Designing an antibody against a Bacteroidota cupin

The target is a cupin type-2 domain-containing protein from Bacteroidota, possibly just one domain of it: MENKPLDNVFDAPGWDKIKEYYETLIEKPGFRIEKIMSSGHTSPAEGWYDQNENETVILLKGHAVIEFEKDRRVEMKTGDVLTIYAHELHKVVFTSVDPECVWVAVFWN

The starting antibody Fv is: VH: QVQLVQSGGEVKKPGASVKVSCKASGYTSTYYLISWVRQAPGQGLEWMGWISISSGRTNYEQKFQGRVTMTTDTSTGTAYMELRSLTSDDTAVYYCARNHPDDEYSYYYFFLGVWGQGTTVTVSS VL: DIQLTQSPDSLAVSLGERATINCKSSQSLFFSPFDKENLAWYQQKPGQPPKLLIYWASNRASGVPDRFSGSGSGTDFTLTISSLQAEDVAVYYCQQASNLIITFGGGTKVDIK

Predicted structure:
């Protein structure tokens, strides 16, 4: 019987919490899955994320706010799922410090 | 009912350190911040910093950087604040405080709905 | 750093009359993530820890009497006690927490005239 490695999205070995934690879980042509951990971290005040991929993001723990153009804000609580389509300008304007935010993001085309 | 119980008052000489404890009881979550706030005799409230109970992450007010260390013991639900190199200007009542765990604003950690009773620290020659 | 200036420093009000306390911030306290004003009010009686009265500028904390109300936006905020009671004799503090840093106002002492 072969051992199947088991990972846990809530584990962040070596995370110093100065910056967000990022880990690629799977990457294939046409999609990738990342886990992201945030604790009070937000996007830079200037600039927007503008990405070529669609992103479906799941908040597994914590509380966050994502801002889109024209002051549209989306509040996410634990269990919420949001899809951000390619070239939708967005940024993260709030993440809870405790509990920290644990995200799973699926980037797809 | 959520309570924060602090250690007893202390008398210290200049140059010494003090370590104040703050034990939480009456709640089931480990997801909160503890802020430390002090008040010198006849003065207003002065925030010193906060610590995340679950992660141990700290944020210290600039005035106290290098003199304060905040820690936690998650097995007992106790937060600690240690202030080093004491002077007479550090004579104050020291409070621990947190957001109320059950209120709508519990996701915003800085509206301090639960306070300890305070620990008087007197620094005298 | 954001500074909070309270006025007046002290206030004497007859029982049953209105007490008004002002808090002015050096910067806007509008907290855009939640579209709310990042300001709280506390009451502190002698020998006691502070007690939260108002959060998000205007929301009363659980168990706080209706005579306490908060208002204001941007840089100018007000705590009003509509009908002062004997038990309301205390020092009142405003507080903000922008950028994960807490700042308190200098306090306003309220006494019975």

The site on the target includes a loop from Ser96 to Glu100, nearby Lys17 and Ser39, and a strand surface bearing His63, Val65, Arg73, Val93 and Phe94. Antibody residues are marked VH or VL and numbered sequentially along each chain. All structures and binding effects here come from computation, not experiment. Each variant is built on, and compared with, the best design so far.

What does threonine in place of VL Pro33 do? It is predicted to destabilize the complex greatly. The proline lies against the target's Val65, Val93 and Phe94, whereas the variant has no reliable pose. A rigid, nonpolar ring probably suits this greasy patch better than a hydroxyl-bearing side chain.

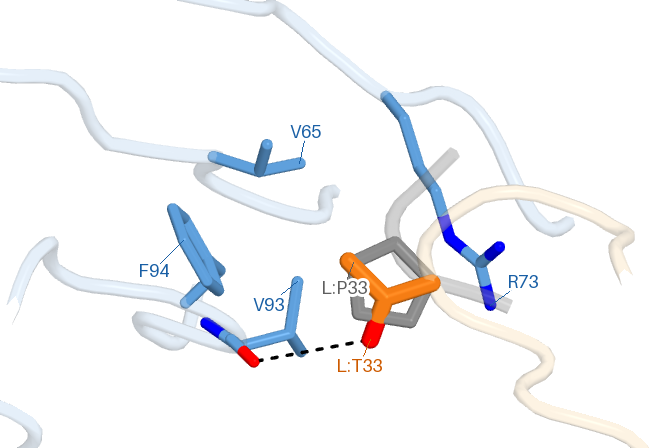
Threonine in place of VL Pro33 near Val65, Arg73, Val93 and Phe94, with the old side chain gray, the new one orange and target residues blue. Only one of the repeated predictions is pictured each time, with dashes for its possible hydrogen bonds; the text goes by what most predictions agree on, which may be fewer bonds.

What about glycine in place of VH Tyr109, with tyrosine in place of VL Phe31? The pair is predicted to be deleterious. VH Tyr109 rests on the target's Asp98 and hydrogen-bonds to its backbone, while VL Phe31 meets the target's Phe94. Losing one ring or making the other more polar could be responsible, but the new pose is too uncertain to say.

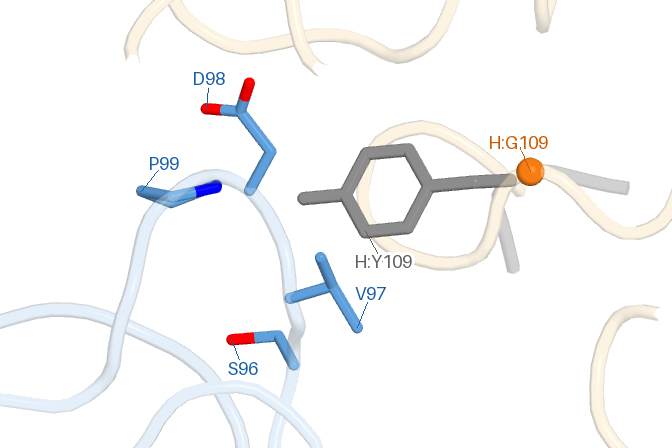
Glycine in place of VH Tyr109, beside the target's Ser96, Val97, Asp98 and Pro99.

How does tyrosine in place of VH Leu33 fare alongside asparagine in place of VH Tyr107? This variant is expected to be a much weaker binder. The leucine only grazes the target's Val97 and Asp98, and VH Tyr107 leans on the target's His63. No dependable structure emerges, so crowding at the first position and lost packing at the second remain guesses.

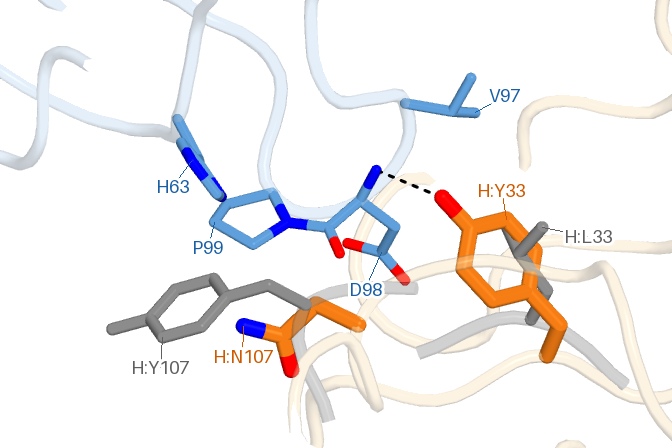
Tyrosine in place of VH Leu33 and asparagine in place of VH Tyr107, with the target's His63, Val97, Asp98 and Pro99.

Suppose VH takes isoleucine in place of Tyr32, phenylalanine in place of Leu33 and leucine in place of Ser54? It is predicted to bind far worse, in no clear orientation. All three original residues border the target's Asp98, which bonds to the backbone of VH Tyr32 and to both backbone and hydroxyl of VH Ser54. An all-hydrophobic set may be a poor match for this charged residue.

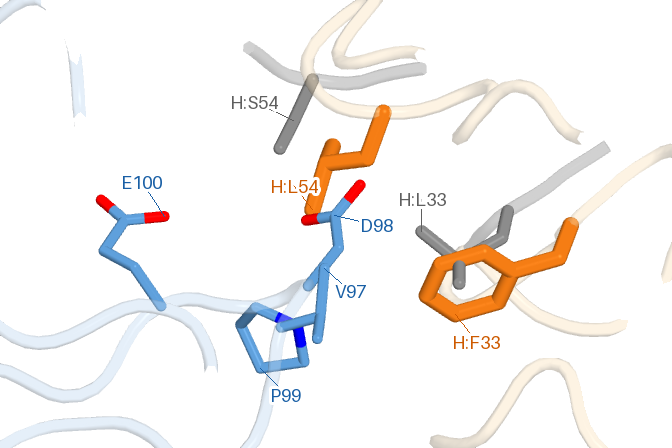
Phenylalanine in place of VH Leu33 and leucine in place of VH Ser54, near the target's Val97, Asp98, Pro99 and Glu100.

What happens with glycine in place of VH Ser54 and tryptophan in place of VH Tyr109? These changes are predicted to destabilize the complex. Both remove hydroxyls from residues that bond to the target's Asp98, but without a trustworthy pose their effects cannot be separated.

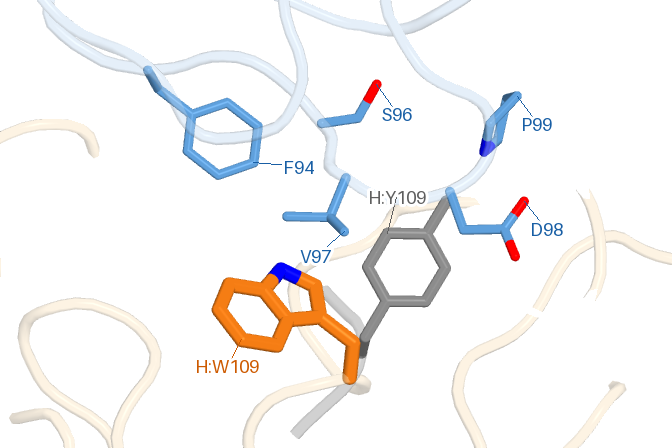
Tryptophan in place of VH Tyr109, with the target's Phe94 and Ser96 through Pro99.

And histidine in place of VH Tyr31, with leucine in place of VH Tyr109? The combination is predicted to be neutral and is not kept. Histidine covers the target's Asp98 and Pro99 as tyrosine did, while leucine makes no lasting contact. The bond from VH Tyr109 to the target's Asp98 therefore seems dispensable, at least in this pairing.

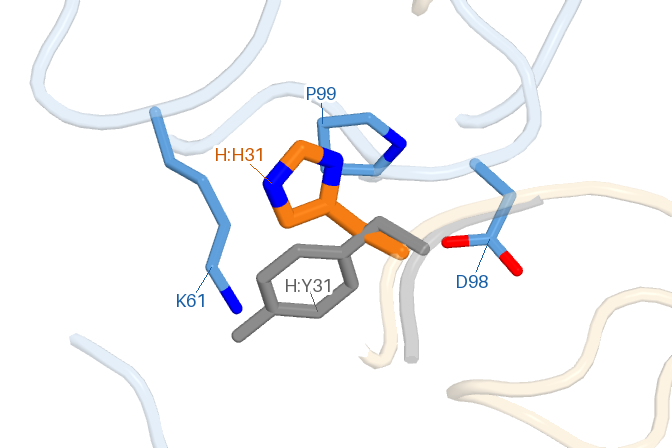
Histidine in place of VH Tyr31, near the target's Lys61, Asp98 and Pro99.

What comes of valine in place of VH Tyr109 and methionine in place of VL Phe34? A much weaker binder is expected, and its placement is unresolved. VL Phe34 packs against the target's His63, Val65 and Phe94. Since leucine was tolerated at VH 109, suspicion falls on the loss of this flat ring, although valine may contribute.

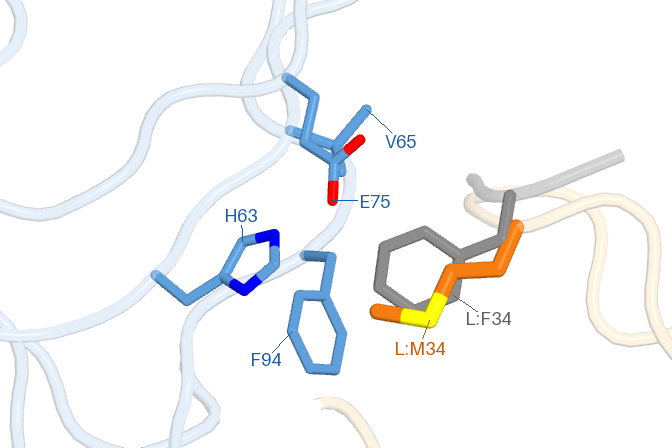
Methionine in place of VL Phe34, beside the target's His63, Val65, Glu75 and Phe94.

How about threonine in place of VH Ile53? It is predicted to be beneficial, and the variant becomes the best design so far. Either residue bonds to the target's Asp98 through its backbone, so the visible differences lie next door. VH Ser54 gives up its side-chain bond to the target's Asp98 but settles against Pro99, and VH Ser55 reaches the target's Glu100. The gain may come from this reseating of the loop.

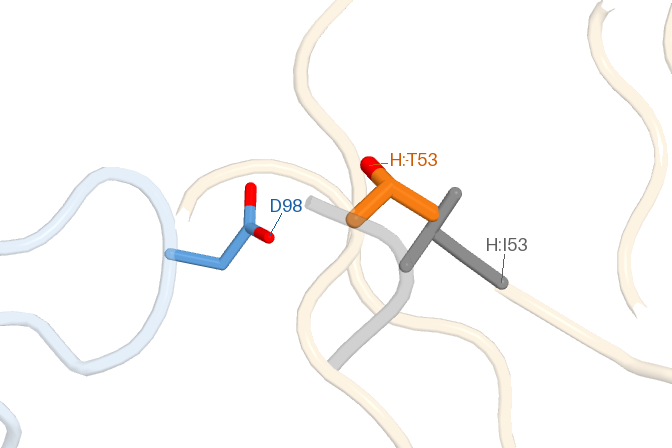
Threonine in place of VH Ile53, next to the target's Asp98.

What follows from glycine in place of VH Ser52, histidine in place of VH Arg57 and methionine in place of VL Ser32? Together they are predicted to stabilize the complex, and all three are carried forward. Glycine forfeits the serine's bond to the target's Asp98, but VH Ser55 gains bonds to the target's Val97 and Asp98. Histidine retains the arginine's contacts with the target's Lys17 and Ser39 and adds packing on Val97, with less positive charge beside the lysine. Methionine keeps the backbone bond to the target's Arg73 and lays its side chain across Glu67, Arg73 and Val93. Any of these could account for the gain.

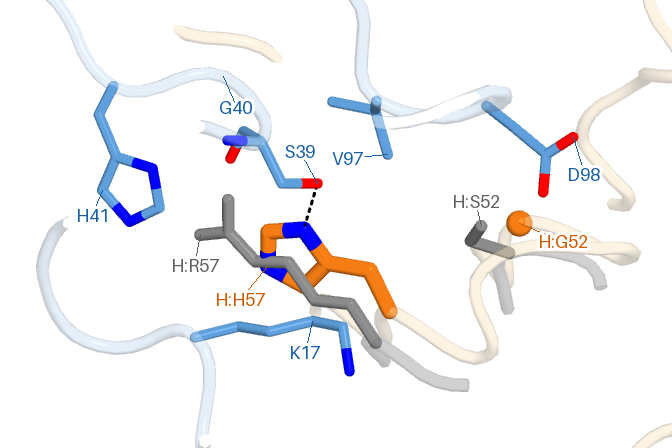
Histidine in place of VH Arg57 and glycine in place of VH Ser52, with the target's Lys17, Ser39, Gly40, His41, Val97 and Asp98.

What is the effect of glutamate in place of VH Tyr105? The variant is predicted to bind worse. The tyrosine only brushes the target's Glu75, and the glutamate only brushes its Lys77. Such faint contacts do not explain the loss.

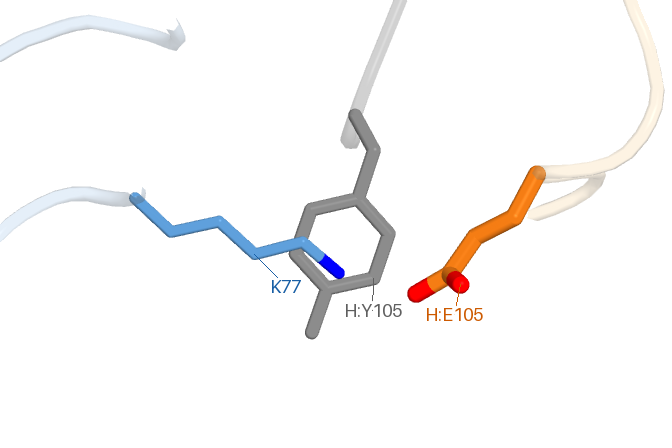
Glutamate in place of VH Tyr105 near the target's Lys77, with the old binder laid onto the new pose.

How does the complex respond to methionine in place of VH Ser55, glycine in place of VH Ser106 and asparagine in place of VL Leu100? The set is predicted to be strongly deleterious, and no convincing pose results. VH Ser106 and VL Leu100 have little contact to lose, whereas VH Ser55 bonds to the target's Lys17, Val97 and Asp98. Methionine, bulkier and lacking a hydroxyl, is the likeliest cause, though it is not tested alone.

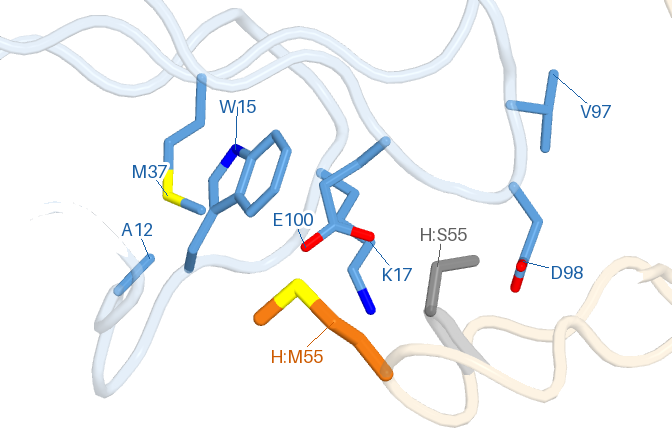
Methionine in place of VH Ser55, among target residues including Lys17, Val97, Asp98 and Glu100.

What of asparagine in place of VH Ser55, phenylalanine in place of VH Tyr107 and isoleucine in place of VL Pro33? Far worse binding is predicted, with the arrangement left in doubt. The changes disturb the serine's bonding network, remove the hydroxyl through which VH Tyr107 now reaches the target's Glu75, and replace the proline on the hydrophobic patch. Being nonpolar may not be enough at VL 33, but the other changes cloud that reading.

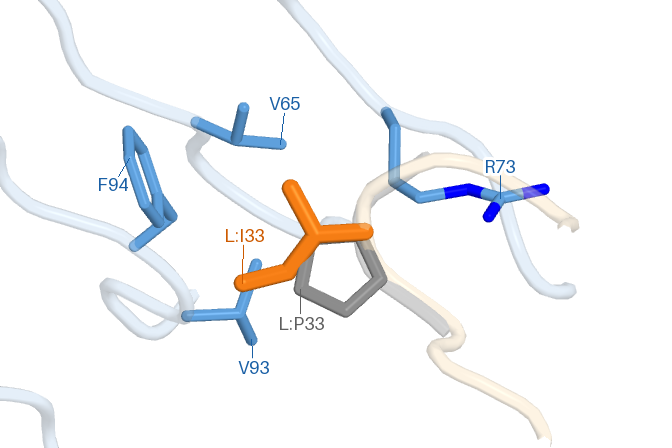
Isoleucine in place of VL Pro33 near the target's Val65, Arg73, Val93 and Phe94, with the variant laid onto the earlier design's pose.

What if asparagine in place of VH Ser55 comes with serine in place of VH His57? This is predicted to destabilize the complex severely. Asparagine still bonds to the target's Val97 and Asp98, and also to Glu100. The new serine bonds to the target's Lys17 but loses the histidine's packing there, along with its hold on Ser39 and Val97. Scattered hydrogen bonds apparently cannot replace a close fit, though either change may be at fault.

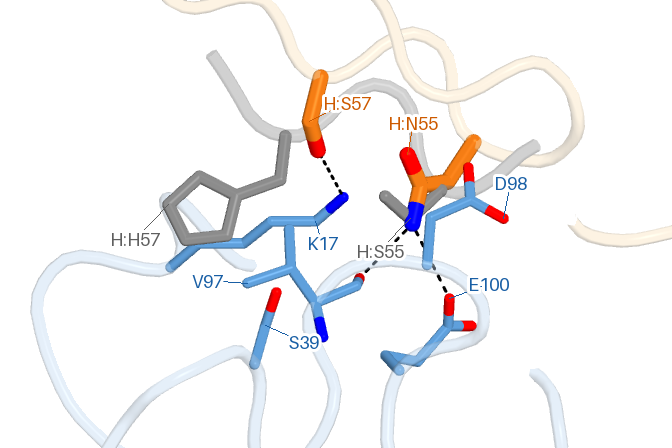
Asparagine in place of VH Ser55 and serine in place of VH His57, with the target's Lys17, Ser39, Val97, Asp98 and Glu100.

What does a return to isoleucine in place of VH Thr53 bring? It is predicted to be neutral, so threonine stays. The backbone bond to the target's Asp98 persists with either residue. Threonine's earlier advantage seems to depend on its surroundings, which have since changed.

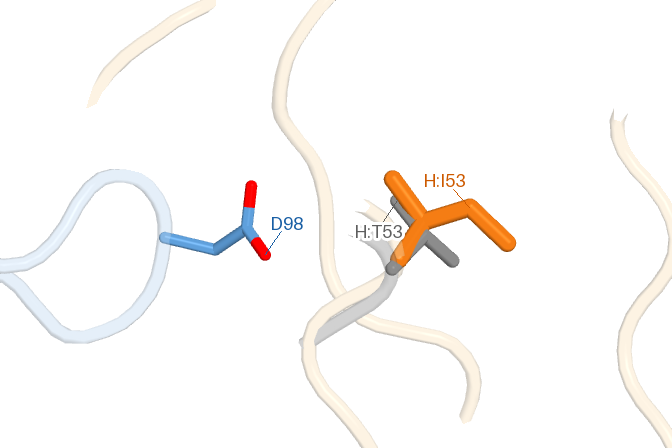
Isoleucine in place of VH Thr53, next to the target's Asp98.

How does proline in place of VH Leu33 turn out? The variant is expected to be a weaker binder. Leucine now packs against the target's Val97, whereas proline meets Asp98 instead. VH Thr53 gains a bond to that aspartate, but VH Ser55 loses one, and VH His57 slips off the target's Val97. Poorer coverage of the valine may explain the result.

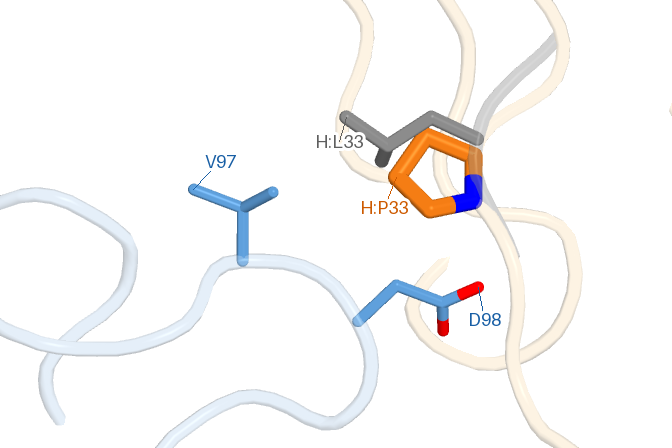
Proline in place of VH Leu33, beside the target's Val97 and Asp98.

What do glycine in place of VH Tyr32 and tryptophan in place of VL Leu100 do? The variant is predicted to bind better, and both changes are kept. VH Tyr32 had come to sit only loosely by the target's Asp98, and glycine restores a backbone bond there. Tryptophan packs on the target's Phe94 and Val97, where leucine merely skimmed Gly40 and Val97. VH Tyr31 loses its contact with the target's Asp98, and VL Met32 its contact with Glu67. Both gains are plausible causes, and neither is isolated.

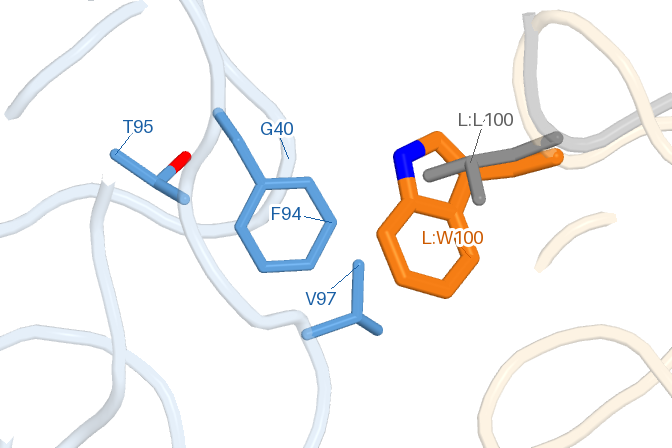
Tryptophan in place of VL Leu100, with the target's Gly40, Phe94, Thr95 and Val97.

This variant is the best overall, predicted to bind far better than the start and with a confidently modelled interface. It carries VH Gly32, Gly52, Thr53 and His57, plus VL Met32 and Trp100: VH: QVQLVQSGGEVKKPGASVKVSCKASGYTSTYGLISWVRQAPGQGLEWMGWIGTSSGHTNYEQKFQGRVTMTTDTSTGTAYMELRSLTSDDTAVYYCARNHPDDEYSYYYFFLGVWGQGTTVTVSS VL: DIQLTQSPDSLAVSLGERATINCKSSQSLFFMPFDKENLAWYQQKPGQPPKLLIYWASNRASGVPDRFSGSGSGTDFTLTISSLQAEDVAVYYCQQASNWIITFGGGTKVDIK

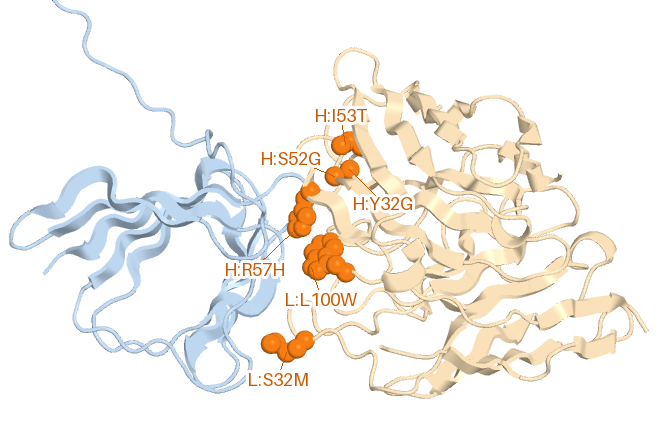
The final complex, with the target pale blue, the binder pale orange and side chains that differ from the start as orange spheres.

The predictions favor a binder that cradles the target's Asp98 with backbone bonds from VH 32, 53, 54 and 55, using small residues and keeping serine at VH 55. They favor covering the target's Val97 with VH Trp50, VH His57 and VL Trp100, with leucine retained at VH 33 and the histidine also reaching the target's Lys17 and Ser39. On the target's His63, Val65, Val93 and Phe94, they favor the rings of VL Phe31, Pro33 and Phe34, joined in the final model by VH Tyr109. Beside these, VL Met32 packs on the target's Arg73 and VL Asp35 pairs with its charge. The clearest things to avoid are threonine at VL 33, proline at VH 33 and glutamate at VH 105. On the evidence of combined changes only, the predictions also disfavor larger side chains at VH 33 and 55, serine at VH 57 and loss of the ring at VL 34.